The target is a dodecin flavoprotein from Acidimicrobiales, with the sequence: MSGKTYKKTNLIGESPDSIEAAVETALKRSAQKVRGQEWCEIKDIRANVNESGGVDMWQVELQVAFVVES

The starting binder is a nanobody, numbered sequentially along its chain: QVQLVETGGGSVQAGDSLTLSCAASERISSLLTMGWYRQVPGKEREPVAALGIATGSINYADSVEGRFTISRDNAKNTMYLRMSSLKPEDTAVYYCAAMGLLSILIYKRYWGQGTQVTVSS

Modelled complex:
Amino acid sequence: MSGKTYKKTNLIGESPDSIEAAVETALKRSAQKVRGQEWCEIKDIRANVNESGGVDMWQVELQVAFVVES
Amino acid sequence: QVQLVETGGGSVQAGDSLTLSCAASERISSLLTMGWYRQVPGKEREPVAALGIATGSINYADSVEGRFTISRDNAKNTMYLRMSSLKPEDTAVYYCAAMGLLSILIYKRYWGQGTQVTVSS
């Protein structure tokens, strides 16, 4: 079995609901442009906060790795 | 880490229904996404149906929308694909797939072994 070649793309996903939703949404939208997404690596997690001490928006920076077709 | 096992494949006639099952080795609630793909020999694997665990979203390929239904049973750690009004063009190996944690900051796609679905005209 020969090794594959991967390319990585940086994304920032957002969601008001959760970190997981931010990641899922980013991967879904990225999949509309690229094929062969195999894994992603979370690089940063941050949040916009409001005056009441709640979270307005989760922001997750991630790298998605996808296979390069031969 | 995540193991996926498909069952329910087989040979049927055009117009028939068939339900595929995918058992996961981890709780479905711990996964990011689950879905079904299919592959005809000599062609690339294509998405059929996808389920976003965190968002609850469901998406179908245009060619199967209205005929196929993805669902899950969290208590049984099982995802299903109910395929109705099957056509010869639906003949393929069907794969269960999931995105799950490989480590605390890495999500990886995992695949099942595949199950053959054959639809005769």
């Amino acid at each position: 079995m020969s090794g594959k070649t991967y390319k990585k793309t940086n994304l920032i996903g957002e969601s008001p609901d959760s970190i997981e939703a931010a990641v899922e949404t980013a991967l879904k939208r990225s999949a509309q442009k690229v094929r062969g997404q195999e894994w992603c690596e979370i690089k940063d997690i941050r949040a916009n906060v409001n005056e009441s001490g709640g979270v307005d928006m989760w922001q997750v920076e991630l790298q998605v790795a996808f296979v390069v077709e031969s | 880490q995540v193991q996926l096992v498909e069952t329910g494949g087989g040979s049927v006639q055009a117009g028939d229904s068939l339900t595929l099952s995918c058992a996961a080795s981890e709780r479905i609630s711990s996964l990011l996404t689950m879905g079904w793909y299919r592959q005809v020999p000599g062609k690339e694997r294509e998405p059929v149906a996808a389920l976003g665990i965190a968002t609850g979203s469901i998406n179908y390929a245009d060619s199967v929308e209205g005929r196929f239904t993805i669902s899950r049973d969290n208590a049984k750690n099982t995802m299903y694909l109910r395929m109705s009004s099957l056509k010869p063009e639906d003949t393929a190996v069907y794969y269960c797939a999931a995105m799950g944690l490989l480590s605390i900051l890495i999500y990886k796609r995992y695949w099942g072994q595949g199950t053959q679905v054959t639809v005769s005209s």

Nothing here is measured, and both the structures and the effects on binding are a model's predictions.

Per the model, the binder swap Y107L probably lowers affinity for the target by a wide margin. In the starting design, which serves as the template until a mutant surpasses it, this CDR3 tyrosine rests against target residues V23, C40 and I42 and pairs its backbone with that of C40. The leucine mutant cannot be placed reliably on the target, which suggests that hydrophobicity alone does not replace the broad ring.

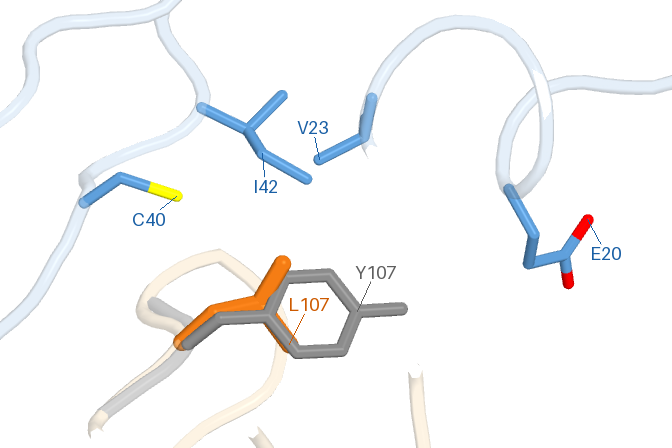
Y107L is shown with the old side chain in gray, the new one in orange, and target residues E20, V23, C40 and I42 in blue. Each close-up shows one of several predicted models, with close polar atoms joined by dashes; some don't hold up in repeat predictions, and the text doesn't count them.

With L32M in place, the binder is predicted to underperform the template. The CDR1 leucine lies against E20 and E24 on the target helix, whereas the methionine mutant has no dependable binding geometry. A branched leucine may fit the aliphatic stems of these glutamates better than a longer, more flexible chain.

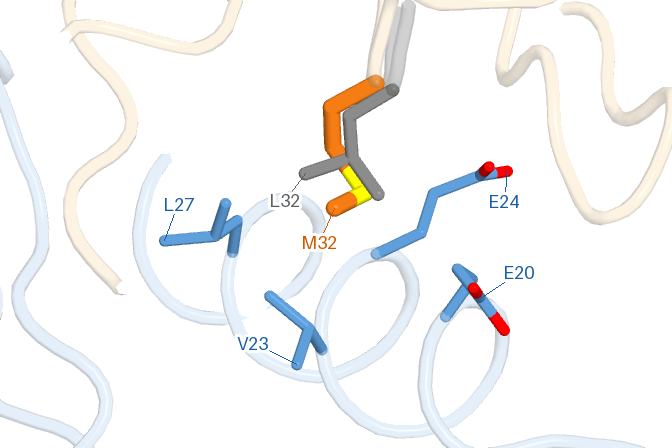
L32M is shown with target residues E20, V23, E24 and L27.

The swap I106F is made in CDR3, and the computed outcome is a decline in binding. Both isoleucine and phenylalanine lean on W39 and E41 of the target strand, so the contacts alone do not explain the loss. The ring may simply be too bulky to sit comfortably there.

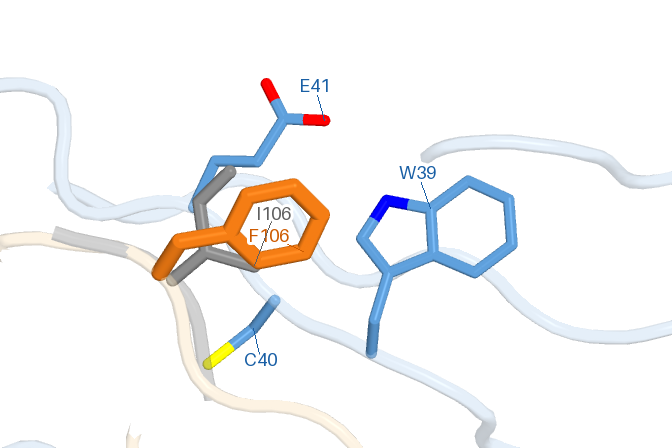
I106F is shown with target residues W39, C40 and E41.

With T55N and K108R, the binder's modelled hold on the target loosens. T55 in CDR2 nestles against target A21 and E24, hydrogen-bonding to the latter through both backbone and side chain, while binder K108 only grazes target E38 and W39. The mutant's placement is uncertain. Losing the closely engaged threonine seems the likelier cause, but the two swaps are not separated.

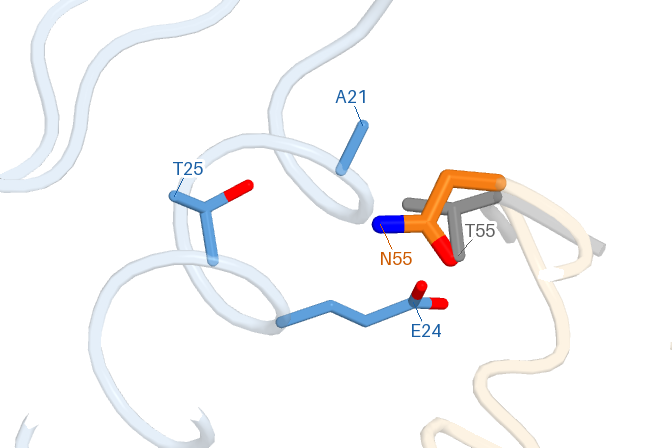
T55N is shown with target residues A21, E24 and T25.

Together, L32F and Y107R are predicted to weaken binding greatly. They replace the leucine that meets target E20 and E24 and the tyrosine that covers target V23, C40 and I42, and no trustworthy complex emerges. Burying a charged arginine in that nonpolar patch would probably be costly, though the larger residue at binder position 32 may also contribute.

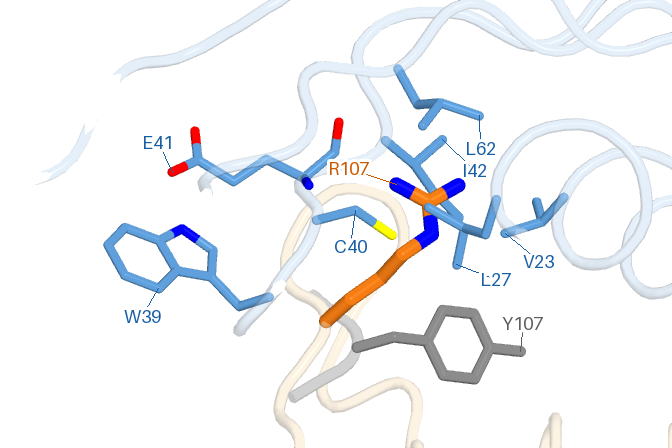
Y107R, laid onto the template's pose, is shown with target residues including V23, L27, C40 and I42.

According to the model, T55H probably lowers affinity. Histidine keeps the threonine's packing against target A21 and E24, retains the hydrogen bonds to E24, and also bonds to target T25. The contacts therefore leave the decline unexplained, although the smaller threonine may fit the helix surface more easily. An added hydrogen bond does not guarantee a better design.

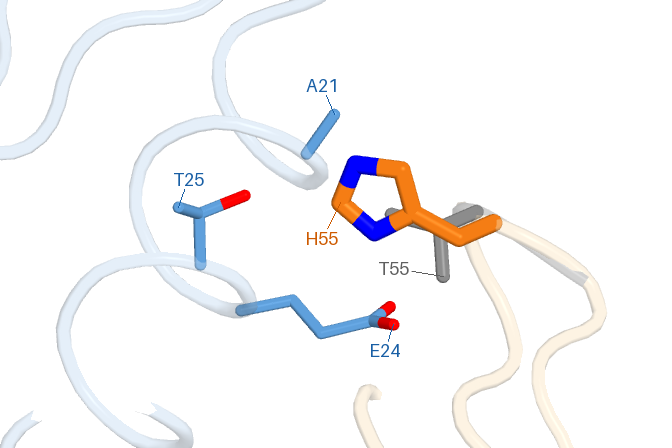
T55H is shown with target residues A21, E24 and T25.

Carrying Y107M and K108Y, the binder is expected to fall far short of the template. The ring over target V23, C40 and I42 is gone, and the model finds no convincing arrangement for the mutant. A tyrosine one position along, where lysine merely brushes target E38 and W39, does not compensate, perhaps because neighbouring side chains in an extended strand point in opposite directions.

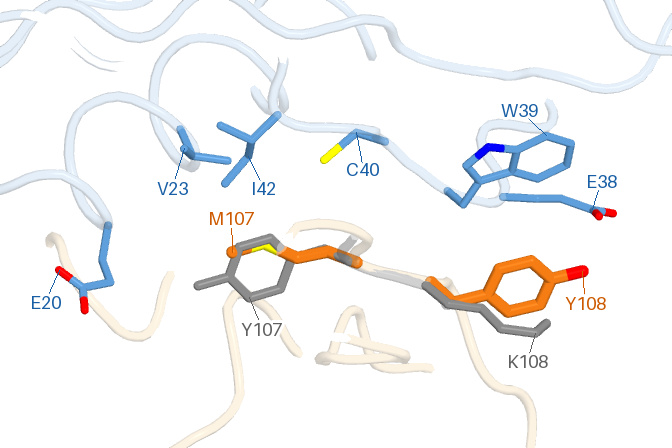
Y107M and K108Y are shown with target residues including V23, E38, W39, C40 and I42.

The binder receives G52S in CDR2, and the predicted result is poorer binding. Glycine makes only glancing contact with target E24, and the serine mutant cannot be positioned with confidence. Even a small side chain might crowd this glutamate or disturb a loop shape that glycine permits.

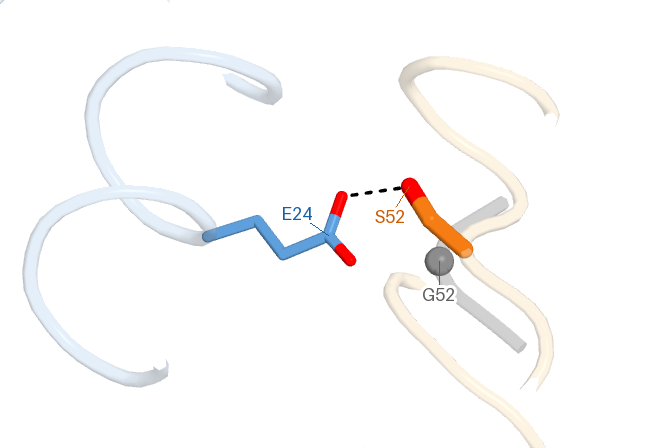
G52S is shown beside target residue E24.

With I106N, the computed grip on the target slackens. Isoleucine offers a nonpolar surface to target W39 and the stem of E41, while the asparagine mutant yields no reliable complex. Since the two side chains are not far apart in size, the polar amide is a plausible cause.

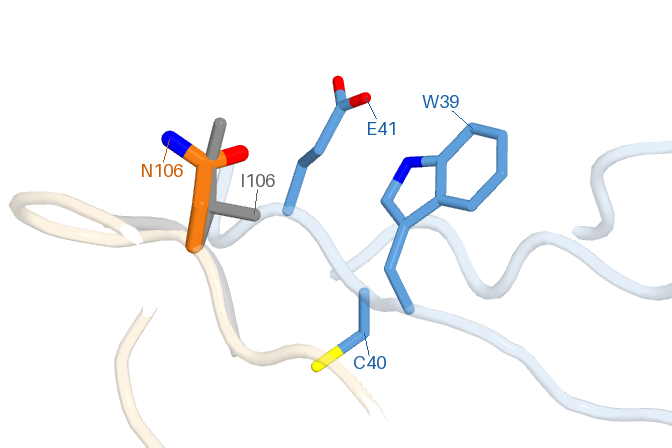
I106N is shown with target residues W39, C40 and E41.

R109K leaves predicted binding essentially unchanged, and the template is retained. Lysine loses the arginine's hydrogen bond to the backbone of target Q37, but still lies against target E38 and pairs with its backbone. The bond to Q37 thus appears dispensable at this CDR3 position.

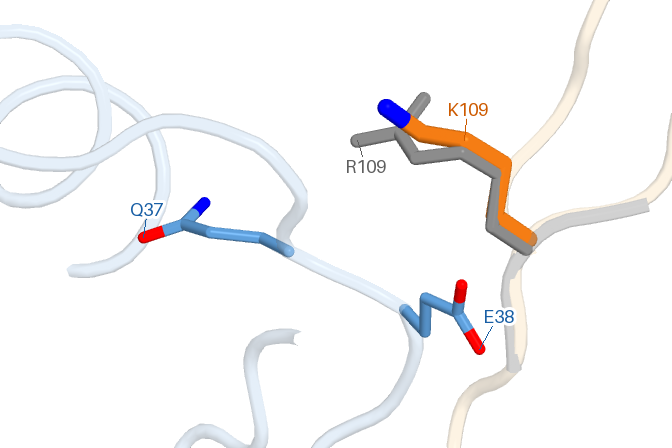
R109K is shown with target residues Q37 and E38.

In the model, A54E combined with Y107W probably reduces affinity. The new CDR2 glutamate keeps the alanine's contacts with target E20, A21 and E24 and adds a hydrogen bond to target S18, but brings its negative charge close to E20. Tryptophan preserves the contacts with target C40 and I42 while losing V23. Charge repulsion, the altered fit of the ring, or both could be responsible.

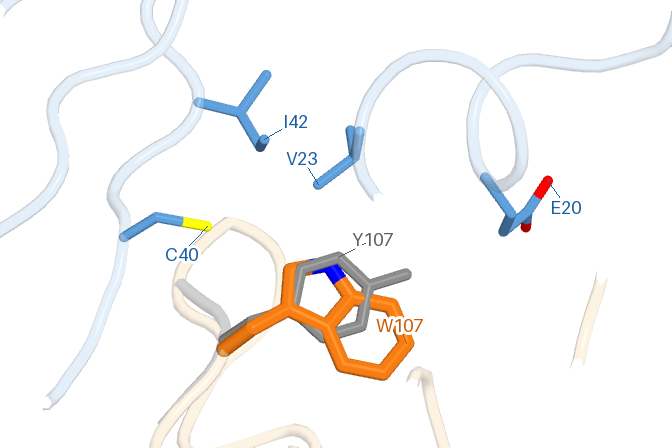
Y107W is shown with target residues E20, V23, C40 and I42.

With I53F in place, the binder is predicted to outperform the template, and this mutant becomes the new template. The CDR2 isoleucine scarcely reaches target E24, whereas phenylalanine hydrogen-bonds to it through the backbone, and the neighbouring binder residue A54 now presses against E24 as well. Because these new contacts do not involve the ring itself, it may act indirectly, settling the loop against the helix.

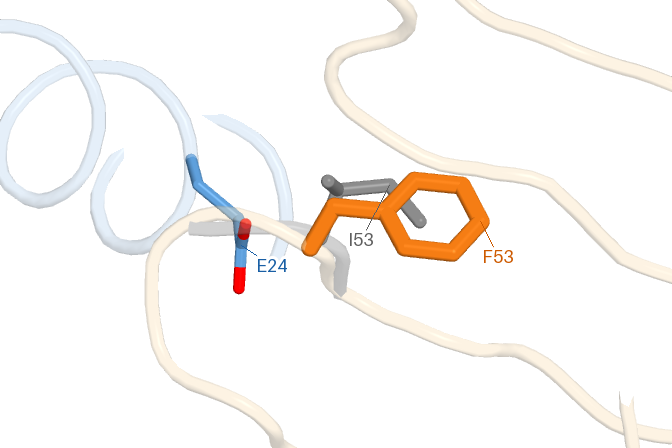
I53F is shown beside target residue E24.

Y107H is introduced into this template, and the modelled outcome is a steep decline in binding. Here the tyrosine covers target V23 and C40 and still pairs with the backbone of C40, but the histidine mutant has no credible placement. Aromatic character alone seems insufficient, the imidazole probably being too small and polar for the patch.

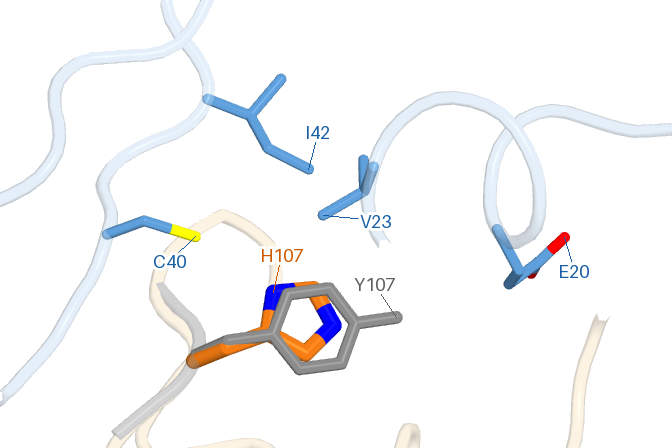
Y107H is shown with target residues E20, V23, C40 and I42.

With T33Y and the reversion F53I, the predicted hold on the target loosens. The CDR1 threonine sits against target E24, while tyrosine finds no lasting partner. The restored isoleucine keeps the backbone hydrogen bond to E24, so that bond does not strictly require phenylalanine, and binder L32 gains contact with target V23. These evidently do not offset the loss of the threonine, the phenylalanine, or both.

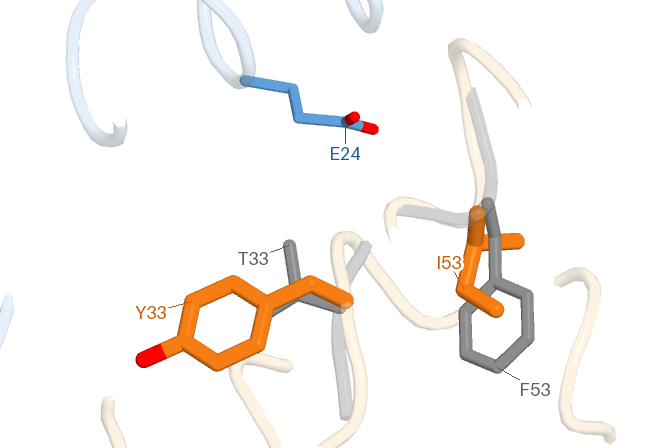
F53I and T33Y are shown beside target residue E24.

I106W is expected to weaken binding to the target. Tryptophan touches target W39 and E41 just as isoleucine does, so no lost contact accounts for the result. Taken with the earlier phenylalanine mutant, it suggests that large rings fit poorly here, despite the aromatic partner on the target.

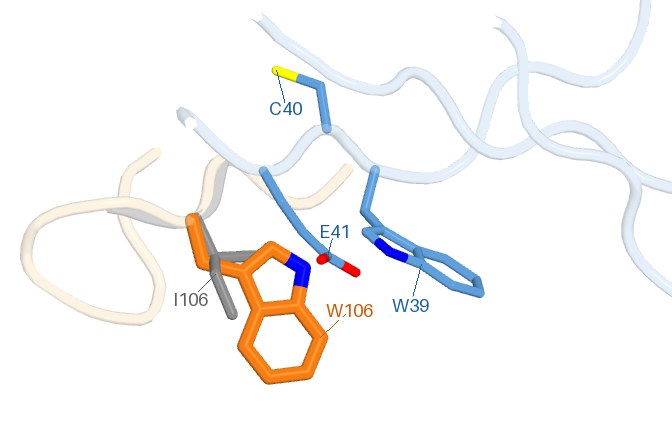
I106W is shown with target residues W39, C40 and E41.

Per the model, L102E together with R109L probably boosts affinity, and both CDR3 swaps join the template. Binder position 102 has no persistent target contact before or after. L109 gives up the hydrogen bond to target Q37 but keeps the packing and backbone pairing with target E38, and binder K108 now rests on target W39. Leucine may suit the stem of E38, or glutamate may favor a useful loop shape, but neither swap can be credited alone.

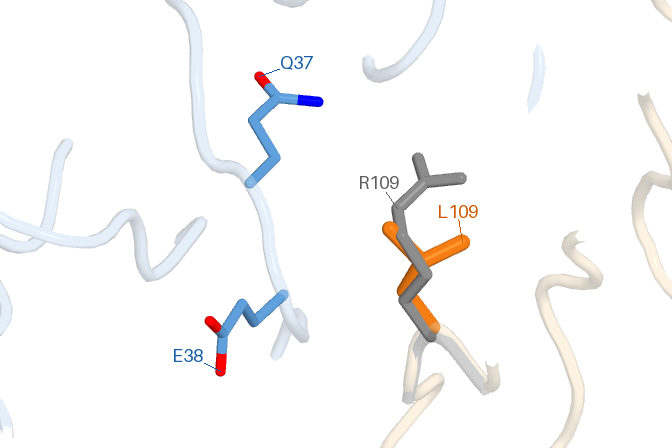
R109L is shown with target residues Q37 and E38.

With F53Y and T55V in place, the binder is computed to underperform the template. Tyrosine retains the backbone hydrogen bond to target E24. Valine preserves the threonine's packing on target A21 and E24 and its backbone bond, but has no hydroxyl to offer the glutamate. That missing hydrogen bond is a reasonable explanation, although an effect of the tyrosine cannot be excluded.

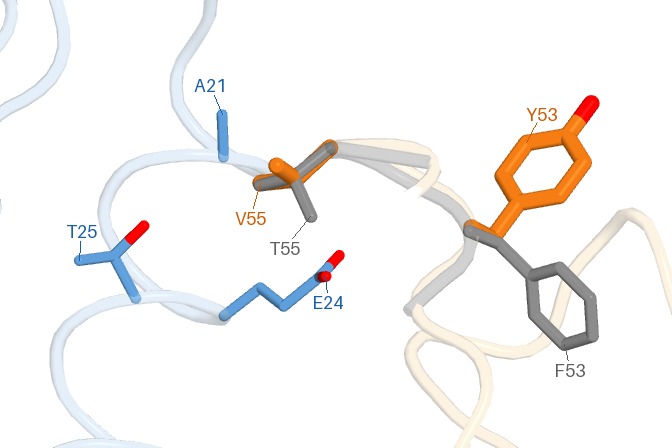
T55V and F53Y are shown with target residues A21, E24 and T25.

The swaps I104P and I106V are made in CDR3, and the predicted outcome is improved binding, so both are kept. Neither isoleucine nor proline at binder position 104 engages the target steadily, and valine stays against target W39 while losing contact with E41. The contacts do not account for the gain. Proline may stiffen the loop, and a compact β-branched valine may suit the strand, but their contributions are not separated.

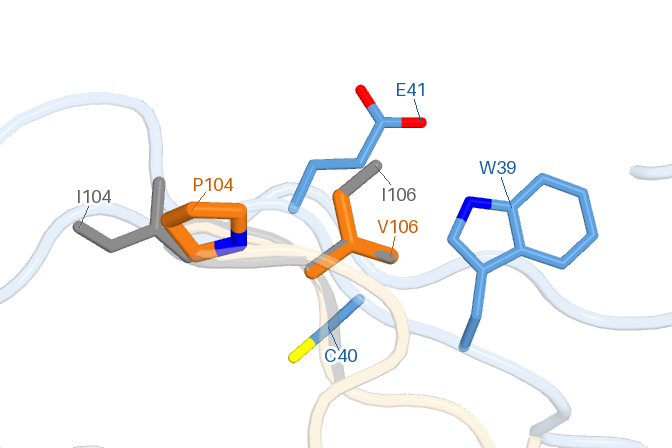
I106V and I104P are shown with target residues W39, C40 and E41.

The best design overall carries I53F, L102E, I104P, I106V and R109L. It is predicted to bind far better than the starting nanobody, and its interface is modelled with confidence.

Its sequence is: QVQLVETGGGSVQAGDSLTLSCAASERISSLLTMGWYRQVPGKEREPVAALGFATGSINYADSVEGRFTISRDNAKNTMYLRMSSLKPEDTAVYYCAAMGLESPLVYKLYWGQGTQVTVSS

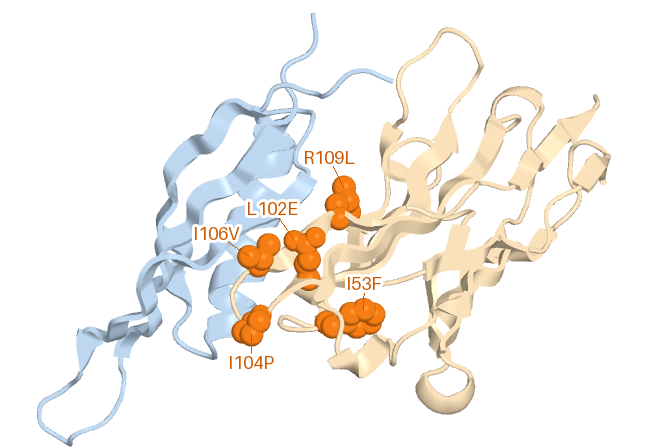
The whole final complex is shown with the target in pale blue, the binder in pale orange, and the side chains that differ from the start as orange spheres.

The predictions favor a binder that engages both the target's strand and its helix. Along the strand, binder L105, Y107 and L109 pair their backbones with target I42, C40 and E38, respectively. Binder position 107 is the most sensitive of those varied and prefers tyrosine over target V23 and C40. Position 106 favors a compact, branched, nonpolar residue against target W39, while position 109 needs no positive charge.

On the helix, the modelled interface centres on target E24, which receives packing from binder L32 and T33 and backbone hydrogen bonds from F53, A54 and T55. These residues are favored as they stand, along with glycine at binder position 52. Binder E44, N59 and M99, none of them varied, add a salt bridge to target R35, a hydrogen bond to K28 and packing against L27, respectively. The predictions argue against replacing binder Y107 or T55, against large rings or a polar amide at position 106 and, more tentatively, against bulk at position 33 or a negative charge beside target E20.